# Side-chain swaps in an antibody Fv designed against a BrnT family toxin

A lysine ringed by acidic antibody side chains marked the site where the starting Fv met its target, a bacterial BrnT family toxin. All structures and binding effects described here were computed, and none was measured.

Target sequence: MKFAWDEEKNATNMQKHGFDFADGEDLFDGQSPFLVAADEDDDHGEDRWRGIGVIQGRVVVAVFTEREPDIIRFISLRKANQQERRAYEEAIKDELGPH

Starting design: VH: EVQLVESGGGLVQPGRSLRLSCTASGFTDNYADTDWVRQAPGKGLEWVAEIEYSSYSYHTEYAESVKGRFTISRDDSKSIVYLQMNSLRTEDTALYYCTRDGDEDDSDDVTEYMDVWGKGTTVTVSS VL: DIQMTQSPSSVSASVGDRVTITCRASQSIYGYLNWYQQKPGKAPKLLIYKADTLQSGVPSRFSGSGSGTDFTLTISSLQPEDFASYFCQQGRINTVTFGGGTKVEME

The two are predicted to dock like this:
Amino acid sequence: MKFAWDEEKNATNMQKHGFDFADGEDLFDGQSPFLVAADEDDDHGEDRWRGIGVIQGRVVVAVFTEREPDIIRFISLRKANQQERRAYEEAIKDELGPH
Amino acid sequence: EVQLVESGGGLVQPGRSLRLSCTASGFTDNYADTDWVRQAPGKGLEWVAEIEYSSYSYHTEYAESVKGRFTISRDDSKSIVYLQMNSLRTEDTALYYCTRDGDEDDSDDVTEYMDVWGKGTTVTVSS
Amino acid sequence: DIQMTQSPSSVSASVGDRVTITCRASQSIYGYLNWYQQKPGKAPKLLIYKADTLQSGVPSRFSGSGSGTDFTLTISSLQPEDFASYFCQQGRINTVTFGGGTKVEME
């Protein structure tokens, strides 16, 4: 699996949200649940995906597209808000099992 | 009624350690971020540290002035957040507040704001 | 690090006056700016979050505006209970920073 992004968008994302898109690769390593749903298409006609998962102990939301088989292109990466974090933590209870 | 109560303050000599506790009550869950903010006598507010909830490991951030000396941690089973303060200096003398971030709306623009504050616990570092 | 410059450091005002406090960030913080009120001997109290949203229970004479680097807090008609210190706070892009504060005092 390969990852790509617009370098100008990554710089903006780091300034605005504090995340490097390169860190988003960890969402796809299978080490933690990554919950993905279709995002609304915009006027560009590309299907967008919205995923919620964990990077180094932080719950994050990624917006990305798929280009070609096996290419993930990041559009945005940010900290989850409290409602998103709550939903993620509740959704993964069954996957983590009882403690 | 939601409350945050700080404890563990006191008078200590420079170079010593102290652990502060922030006990939360009346909250429905532990998902909110918790911060420590301090105020030196007659001075403004200075952010100290933050801890974020996660099932995998907590994310922490520190002010540069305390990095390497202070450690924030939490025990969600007791609804307590701790601040371990090592190698205390006279400049650490302050009233220490714990704070909880408010619930965000369903907005993609996430901002952290401190809507619940405790009354603070006083730390005095003096020979 | 994002530095917050708050001005003025103090203002003398009378009941009924319009008071404006400004806060400037060293780099864009978009709308991630919050305002707090602190009365002597009390903990700070949130007034406004996300630059312009009033916290529940805050009187409508308080308002906030701005985006990017320049932000204002306005008290449209100062009341006796509004004599206090006011702080801006950038809403954590990487770390949290407070402005230096503005003391609003009588006369």

That lysine, target K79, formed salt bridges with heavy D33, E52 and E112. Antibody residues are labelled heavy or light, and all others belong to the target. Numbering runs sequentially along each chain and follows no antibody scheme. Each candidate was built on the best design so far and compared with it.

## Heavy V110E + light I93S

Predicted affinity decreased with heavy V110E + light I93S. Heavy V110 in CDR-H3 had rested against target N81, while light I93 in CDR-L3 had only grazed the stretch from Q15 to G18. Both swaps made a hydrophobic side chain polar, but the candidate could not be placed reliably on the target, so the cause remained unclear.

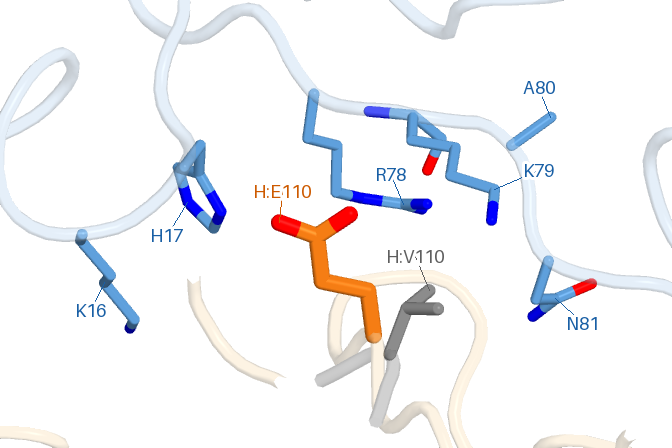
Heavy V110E is shown near target R78, K79 and N81, with the old side chain in gray, the new one in orange and target residues in blue. Throughout, dashed lines are the polar contacts of just the one model drawn; the text follows the consensus of the predictions, so the two can differ.

## Heavy D108Y + light Y30N

Heavy D108Y + light Y30N came out behind in the prediction. Heavy D108 in CDR-H3 had formed salt bridges with target R50 and R78, and light Y30 in CDR-L1 had lain against K16. The new binding geometry was uncertain, and losing either the charge or the light-chain ring could have been responsible.

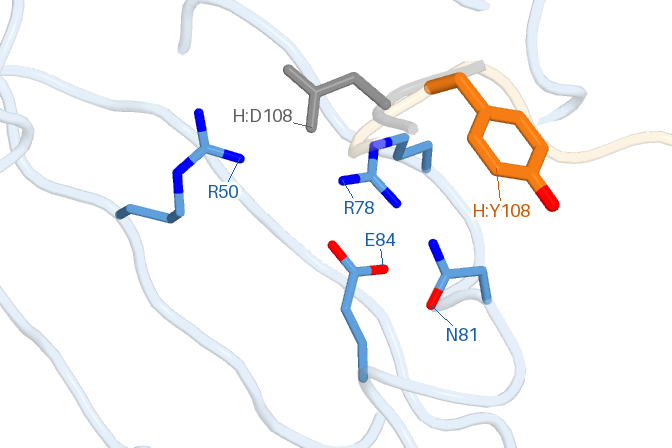
Heavy D108Y is shown with target R50, R78, N81 and E84.

## Heavy S107T

The swap heavy S107T left predicted affinity about the same. This CDR-H3 serine had brushed target N81, whereas the threonine hydrogen-bonded through its backbone to R78. Elsewhere, heavy Y56 lost its contact with target V54, which may have offset the new bond. The swap was not kept.

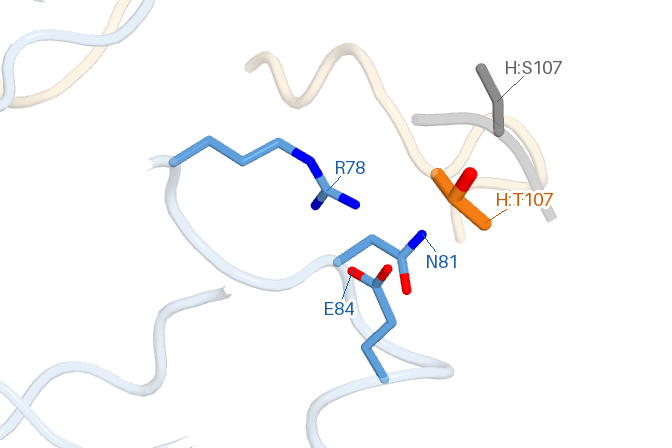
Heavy S107T appears beside target R78, N81 and E84.

## Heavy S57N + H59Q + D103N

The modelled interface deteriorated with heavy S57N + H59Q + D103N. In CDR-H2, heavy S57 had scarcely reached target G57, and heavy H59 had leaned on R58. Heavy D103 in CDR-H3 had made a salt bridge with R86, which a neutral amide cannot reproduce. No dependable structure emerged to show which change mattered.

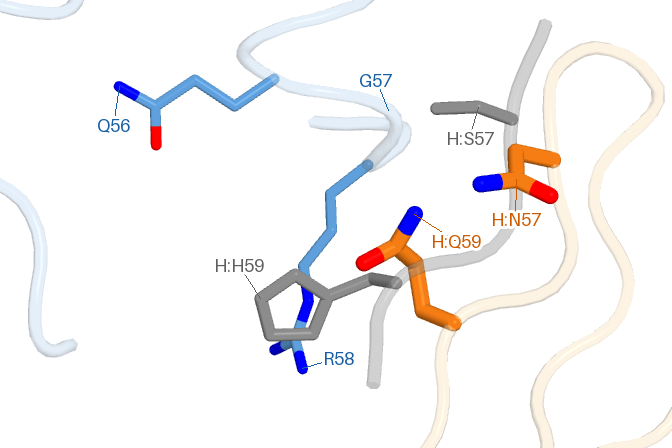
Heavy S57N + H59Q are shown with target Q56, G57 and R58.

## Heavy E52W + heavy D105L + light N94Y

Combining heavy E52W + heavy D105L + light N94Y decreased predicted affinity. Heavy E52 in CDR-H2 had paired with the positive charges of target R58 and K79. Heavy D105 had only skimmed Q83, and light N94 had made no lasting contact. Replacing the glutamate with a bulky, neutral ring was therefore the likeliest cause, although the new complex was too uncertain to confirm it.

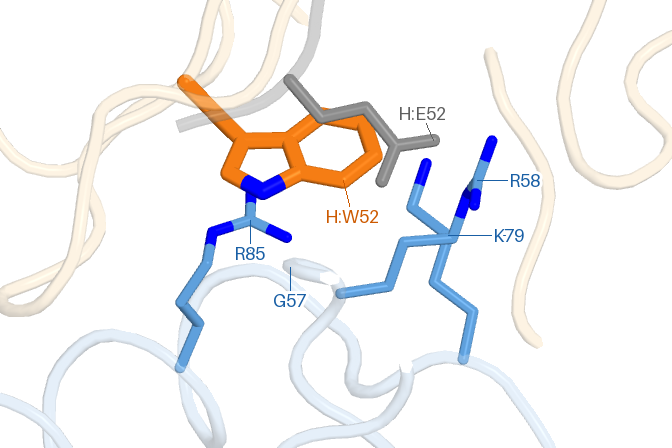
Heavy E52W is drawn among target G57, R58, K79 and R85.

## Heavy E52W + D103Y

The candidate carrying heavy E52W + D103Y fell behind in the prediction. Aromatic rings replaced the acids that had bridged to target R58, K79 and R86, and the model gave no trustworthy arrangement. The result was consistent with a preference for negative charge opposite these residues, though neither swap was tested alone.

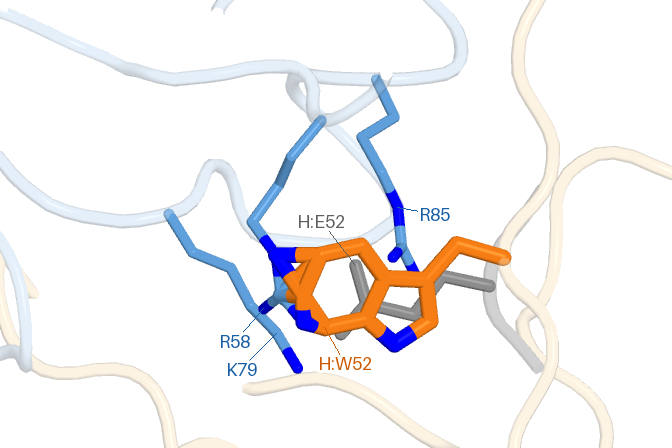
Heavy E52W is shown with target R58, K79 and R85.

## Light I93P

With light I93P, predicted affinity increased. The isoleucine had made only glancing contact with target Q15 to G18, at the end of a helix, whereas proline settled against H17. Its ring restricts the backbone and may have held CDR-L3 in a shape suited to the histidine. This candidate became the best design so far.

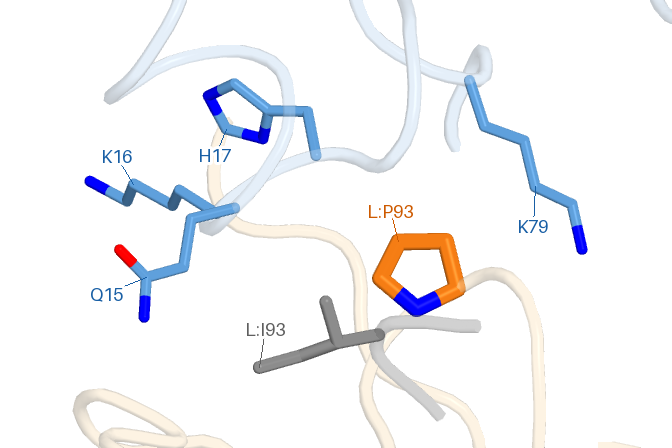
Light I93P appears with target Q15, K16, H17 and K79.

## Heavy A32Y + D105L + V110E

Heavy A32Y + D105L + V110E came out behind in the prediction. Heavy positions 32 and 105 remained marginal contacts, near target Q82 and Q83 respectively. Heavy V110 had lain against K79 and N81, but the glutamate hydrogen-bonded to H17 and pressed against H17 and R78.

Meanwhile, heavy D33 and E50 lost their salt bridges to K79. An extra acid may have disturbed the cluster around that lysine, although its effect could not be separated from the other swaps.

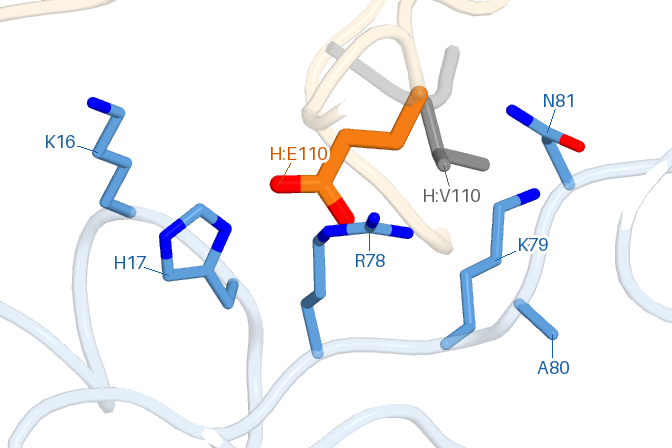
Heavy V110E is shown near target H17, R78, K79 and N81.

## Heavy D29P + S54F

The modelled interface improved with heavy D29P + S54F. In CDR-H1, heavy D29 gave up a salt bridge to target R86, and the proline made no persistent contact. In CDR-H2, heavy S54 had touched G57, while phenylalanine reached across target V54, V59, R85, Y88 and E89.

Covering this partly hydrophobic patch plausibly outweighed the lost salt bridge and the contacts that heavy Y31 also gave up. Both swaps were carried forward alongside light I93P.

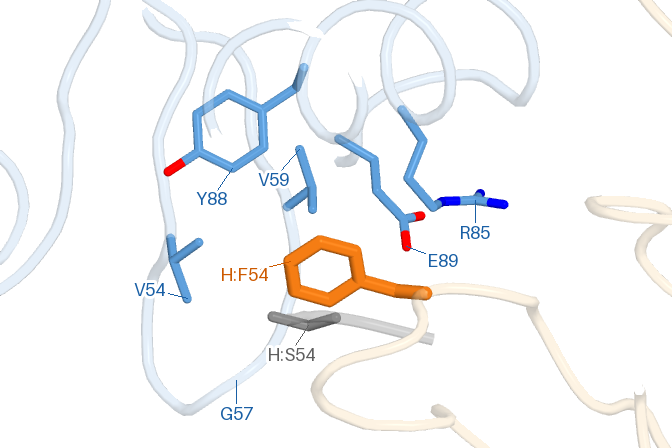
Heavy S54F is drawn with target V54, V59, R85, Y88 and E89.

## Heavy Y53R + D105S + D109Y

Predicted affinity decreased sharply with heavy Y53R + D105S + D109Y. Heavy Y53 in CDR-H2 had hydrogen-bonded to target R85 and E89. In CDR-H3, heavy D109 had formed a salt bridge with K16, while heavy D105 had hardly met Q83. The new contacts could not be established. Arginine might have been repelled by R85, and tyrosine could not replace the charge pairing with K16.

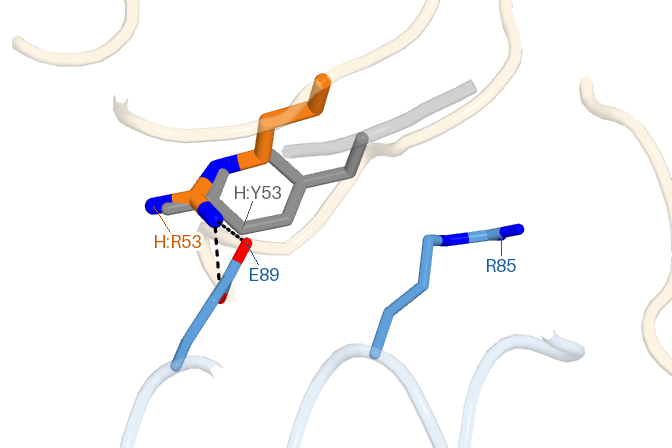
Heavy Y53R is shown beside target R85 and E89.

## Heavy F54S

On its own, heavy F54S came out behind in the prediction. Serine hydrogen-bonded to target E89 but gave up the ring's broad contact with V54, V59, R85 and Y88. This single swap indicated that phenylalanine was preferred in this background, probably because it buried more nonpolar surface.

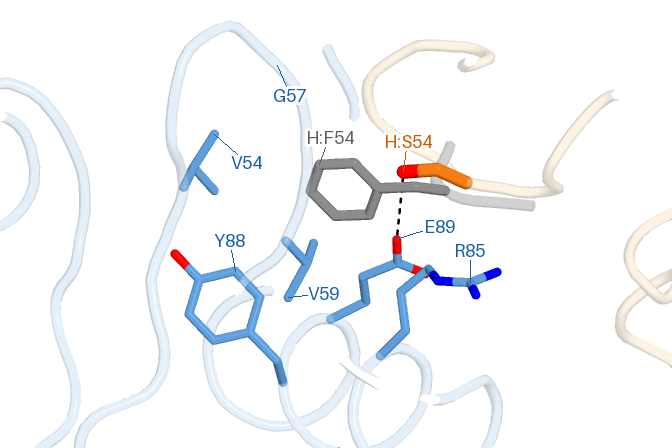
Heavy F54S appears with target V54, V59, R85, Y88 and E89.

## Heavy F54S + D105S + E112F

Heavy F54S + D105S + E112F came out ahead in the prediction. The Fv shifted on the target, and heavy S54 bonded to the backbone of G57 in place of the former aromatic packing. Heavy position 105 went from grazing Q83 to hydrogen-bonding with N81. Heavy position 112, also in CDR-H3, traded its salt bridge with K79 for packing against K79 and N81.

Since heavy F54S alone had been unfavorable, the gain probably came from one or both CDR-H3 swaps and the accompanying shift. A ring can lie along the hydrocarbon stem of a lysine while acids pair with its tip, and heavy D33, E50 and E52 still supplied that charge. This candidate became the best design so far.

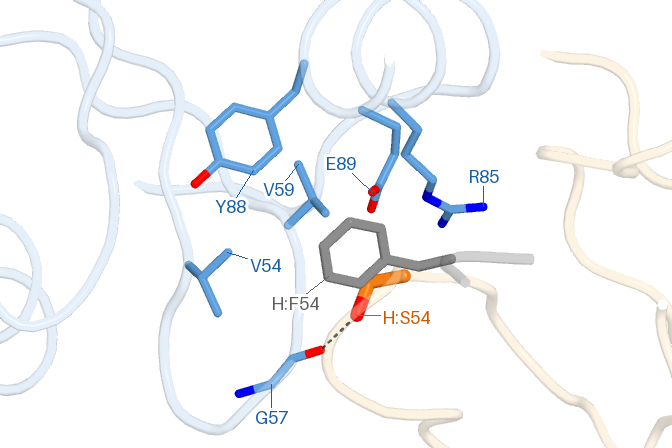
Heavy F54S is shown with target V54, G57, V59, R85, Y88 and E89.

## Heavy Y31L + Y53Q + Y56S

With heavy Y31L + Y53Q + Y56S, the modelled interface deteriorated greatly. Heavy Y31 in CDR-H1 had stretched along target Q82, R85, R86 and E89, whereas leucine found no stable contact. Heavy Y53 had rested on E89, and the glutamine bonded to Q82 and R86 instead. Heavy Y56 had covered target S32 and V54, while the serine bonded to R85.

The salt bridge from heavy D33 to K79 also disappeared. The new hydrogen bonds apparently could not make up for the combined loss of aromatic surface.

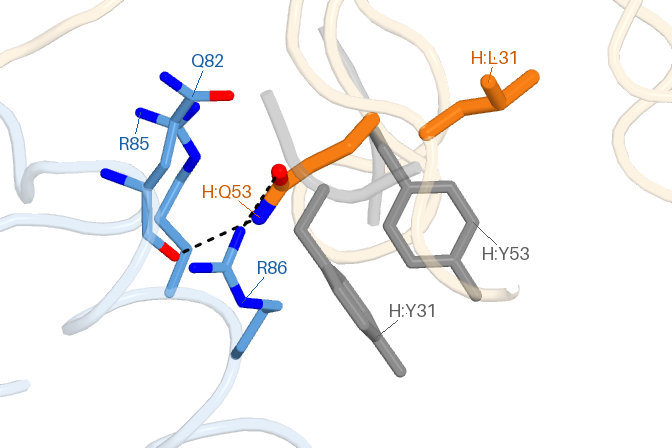
Heavy Y31L + Y53Q are shown near target Q82, R85 and R86, with the old binder laid onto the new pose.

## Heavy D103E + D108Y

Predicted affinity decreased with heavy D103E + D108Y. Heavy D103 had hydrogen-bonded to target N81 and the Q82 backbone, and the longer glutamate bonded to the backbone of Q82 and Q83. Heavy D108 had formed a salt bridge with R48 while lying close to the like-charged D39. Tyrosine hydrogen-bonded to both and nestled against V63, I75 and S76.

These seemingly favorable contacts did not explain the result. Possible costs included the lost salt bridge and a lost backbone bond from heavy D109 to R78.

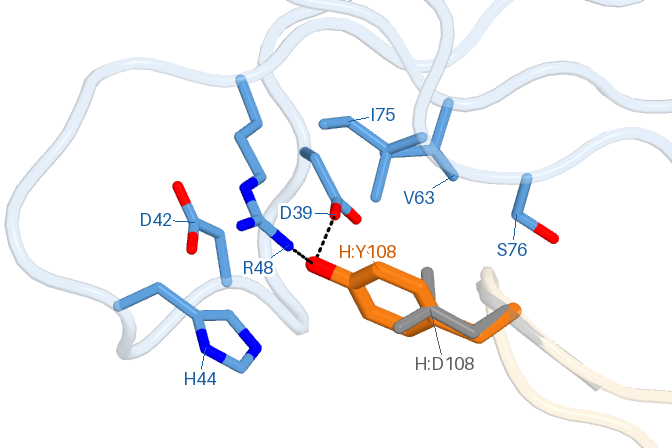
Heavy D108Y is drawn with target D39, R48, V63, I75 and S76.

## Heavy S107Q + heavy V110Q + light P93Q

Heavy S107Q + heavy V110Q + light P93Q came out far behind in the prediction. Heavy S107 had hydrogen-bonded to target D39 and R78, but the glutamine merely brushed R78. Heavy Q110 kept the valine's contact with R78 and also reached K79. Light Q93 exchanged the proline's fit against K16 and H17 for contact with G18 and a bond to the M14 backbone. Long, flexible side chains may have unsettled loops that compact residues had held in place.

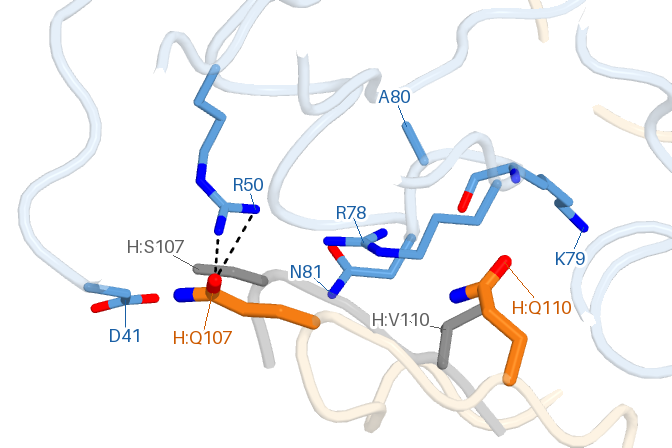
Heavy S107Q + V110Q are shown near target R78, K79 and N81, with the old binder superimposed on the new pose.

## The final design and the target's preferences

The best design overall carried heavy D29P + heavy D105S + heavy E112F + light I93P, with heavy position 54 back at serine. It came out far ahead of the start in the prediction, and its interface was modelled with confidence.

Final design: VH: EVQLVESGGGLVQPGRSLRLSCTASGFTPNYADTDWVRQAPGKGLEWVAEIEYSSYSYHTEYAESVKGRFTISRDDSKSIVYLQMNSLRTEDTALYYCTRDGDESDSDDVTFYMDVWGKGTTVTVSS VL: DIQMTQSPSSVSASVGDRVTITCRASQSIYGYLNWYQQKPGKAPKLLIYKADTLQSGVPSRFSGSGSGTDFTLTISSLQPEDFASYFCQQGRPNTVTFGGGTKVEME

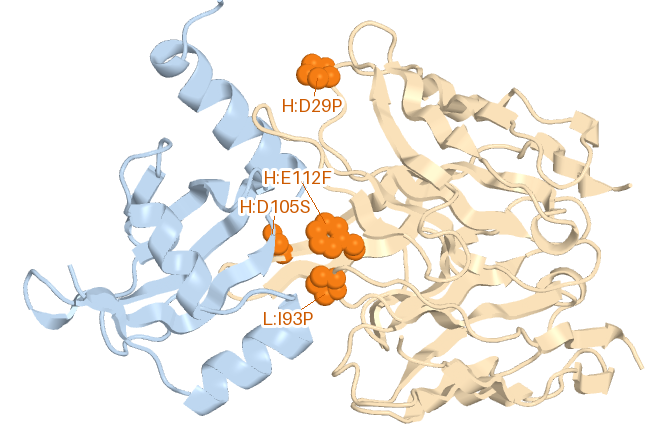
The whole final complex is shown with the target in pale blue, the binder in pale orange and side chains that differ from the start as orange spheres.

The predictions favored an acidic center bordered by aromatic packing. Acids at heavy 33, 50 and 52 paired with target K79 and, between them, also reached R58 and R85. Tyrosines at heavy 31 and 53 lay along the helix bearing E89, heavy Y56 covered target S32 and V54, and light Y30 and Y32 met K16. Proline at light 93, against H17, was supported by a single swap.

In CDR-H3, the favored combination had serines at heavy 105 and 107, valine at heavy 110, phenylalanine at heavy 112, and aspartates at heavy 103, 108 and 109. These preferences rested mostly on grouped swaps. Heavy 54 preferred phenylalanine in a direct comparison, although the best design did without it.

The predictions argued against combinations that replaced salt-bridging acids at heavy 52, 108 or 109 with rings, stripped the heavy-chain tyrosines, or put long polar side chains at heavy 107, heavy 110 and light 93.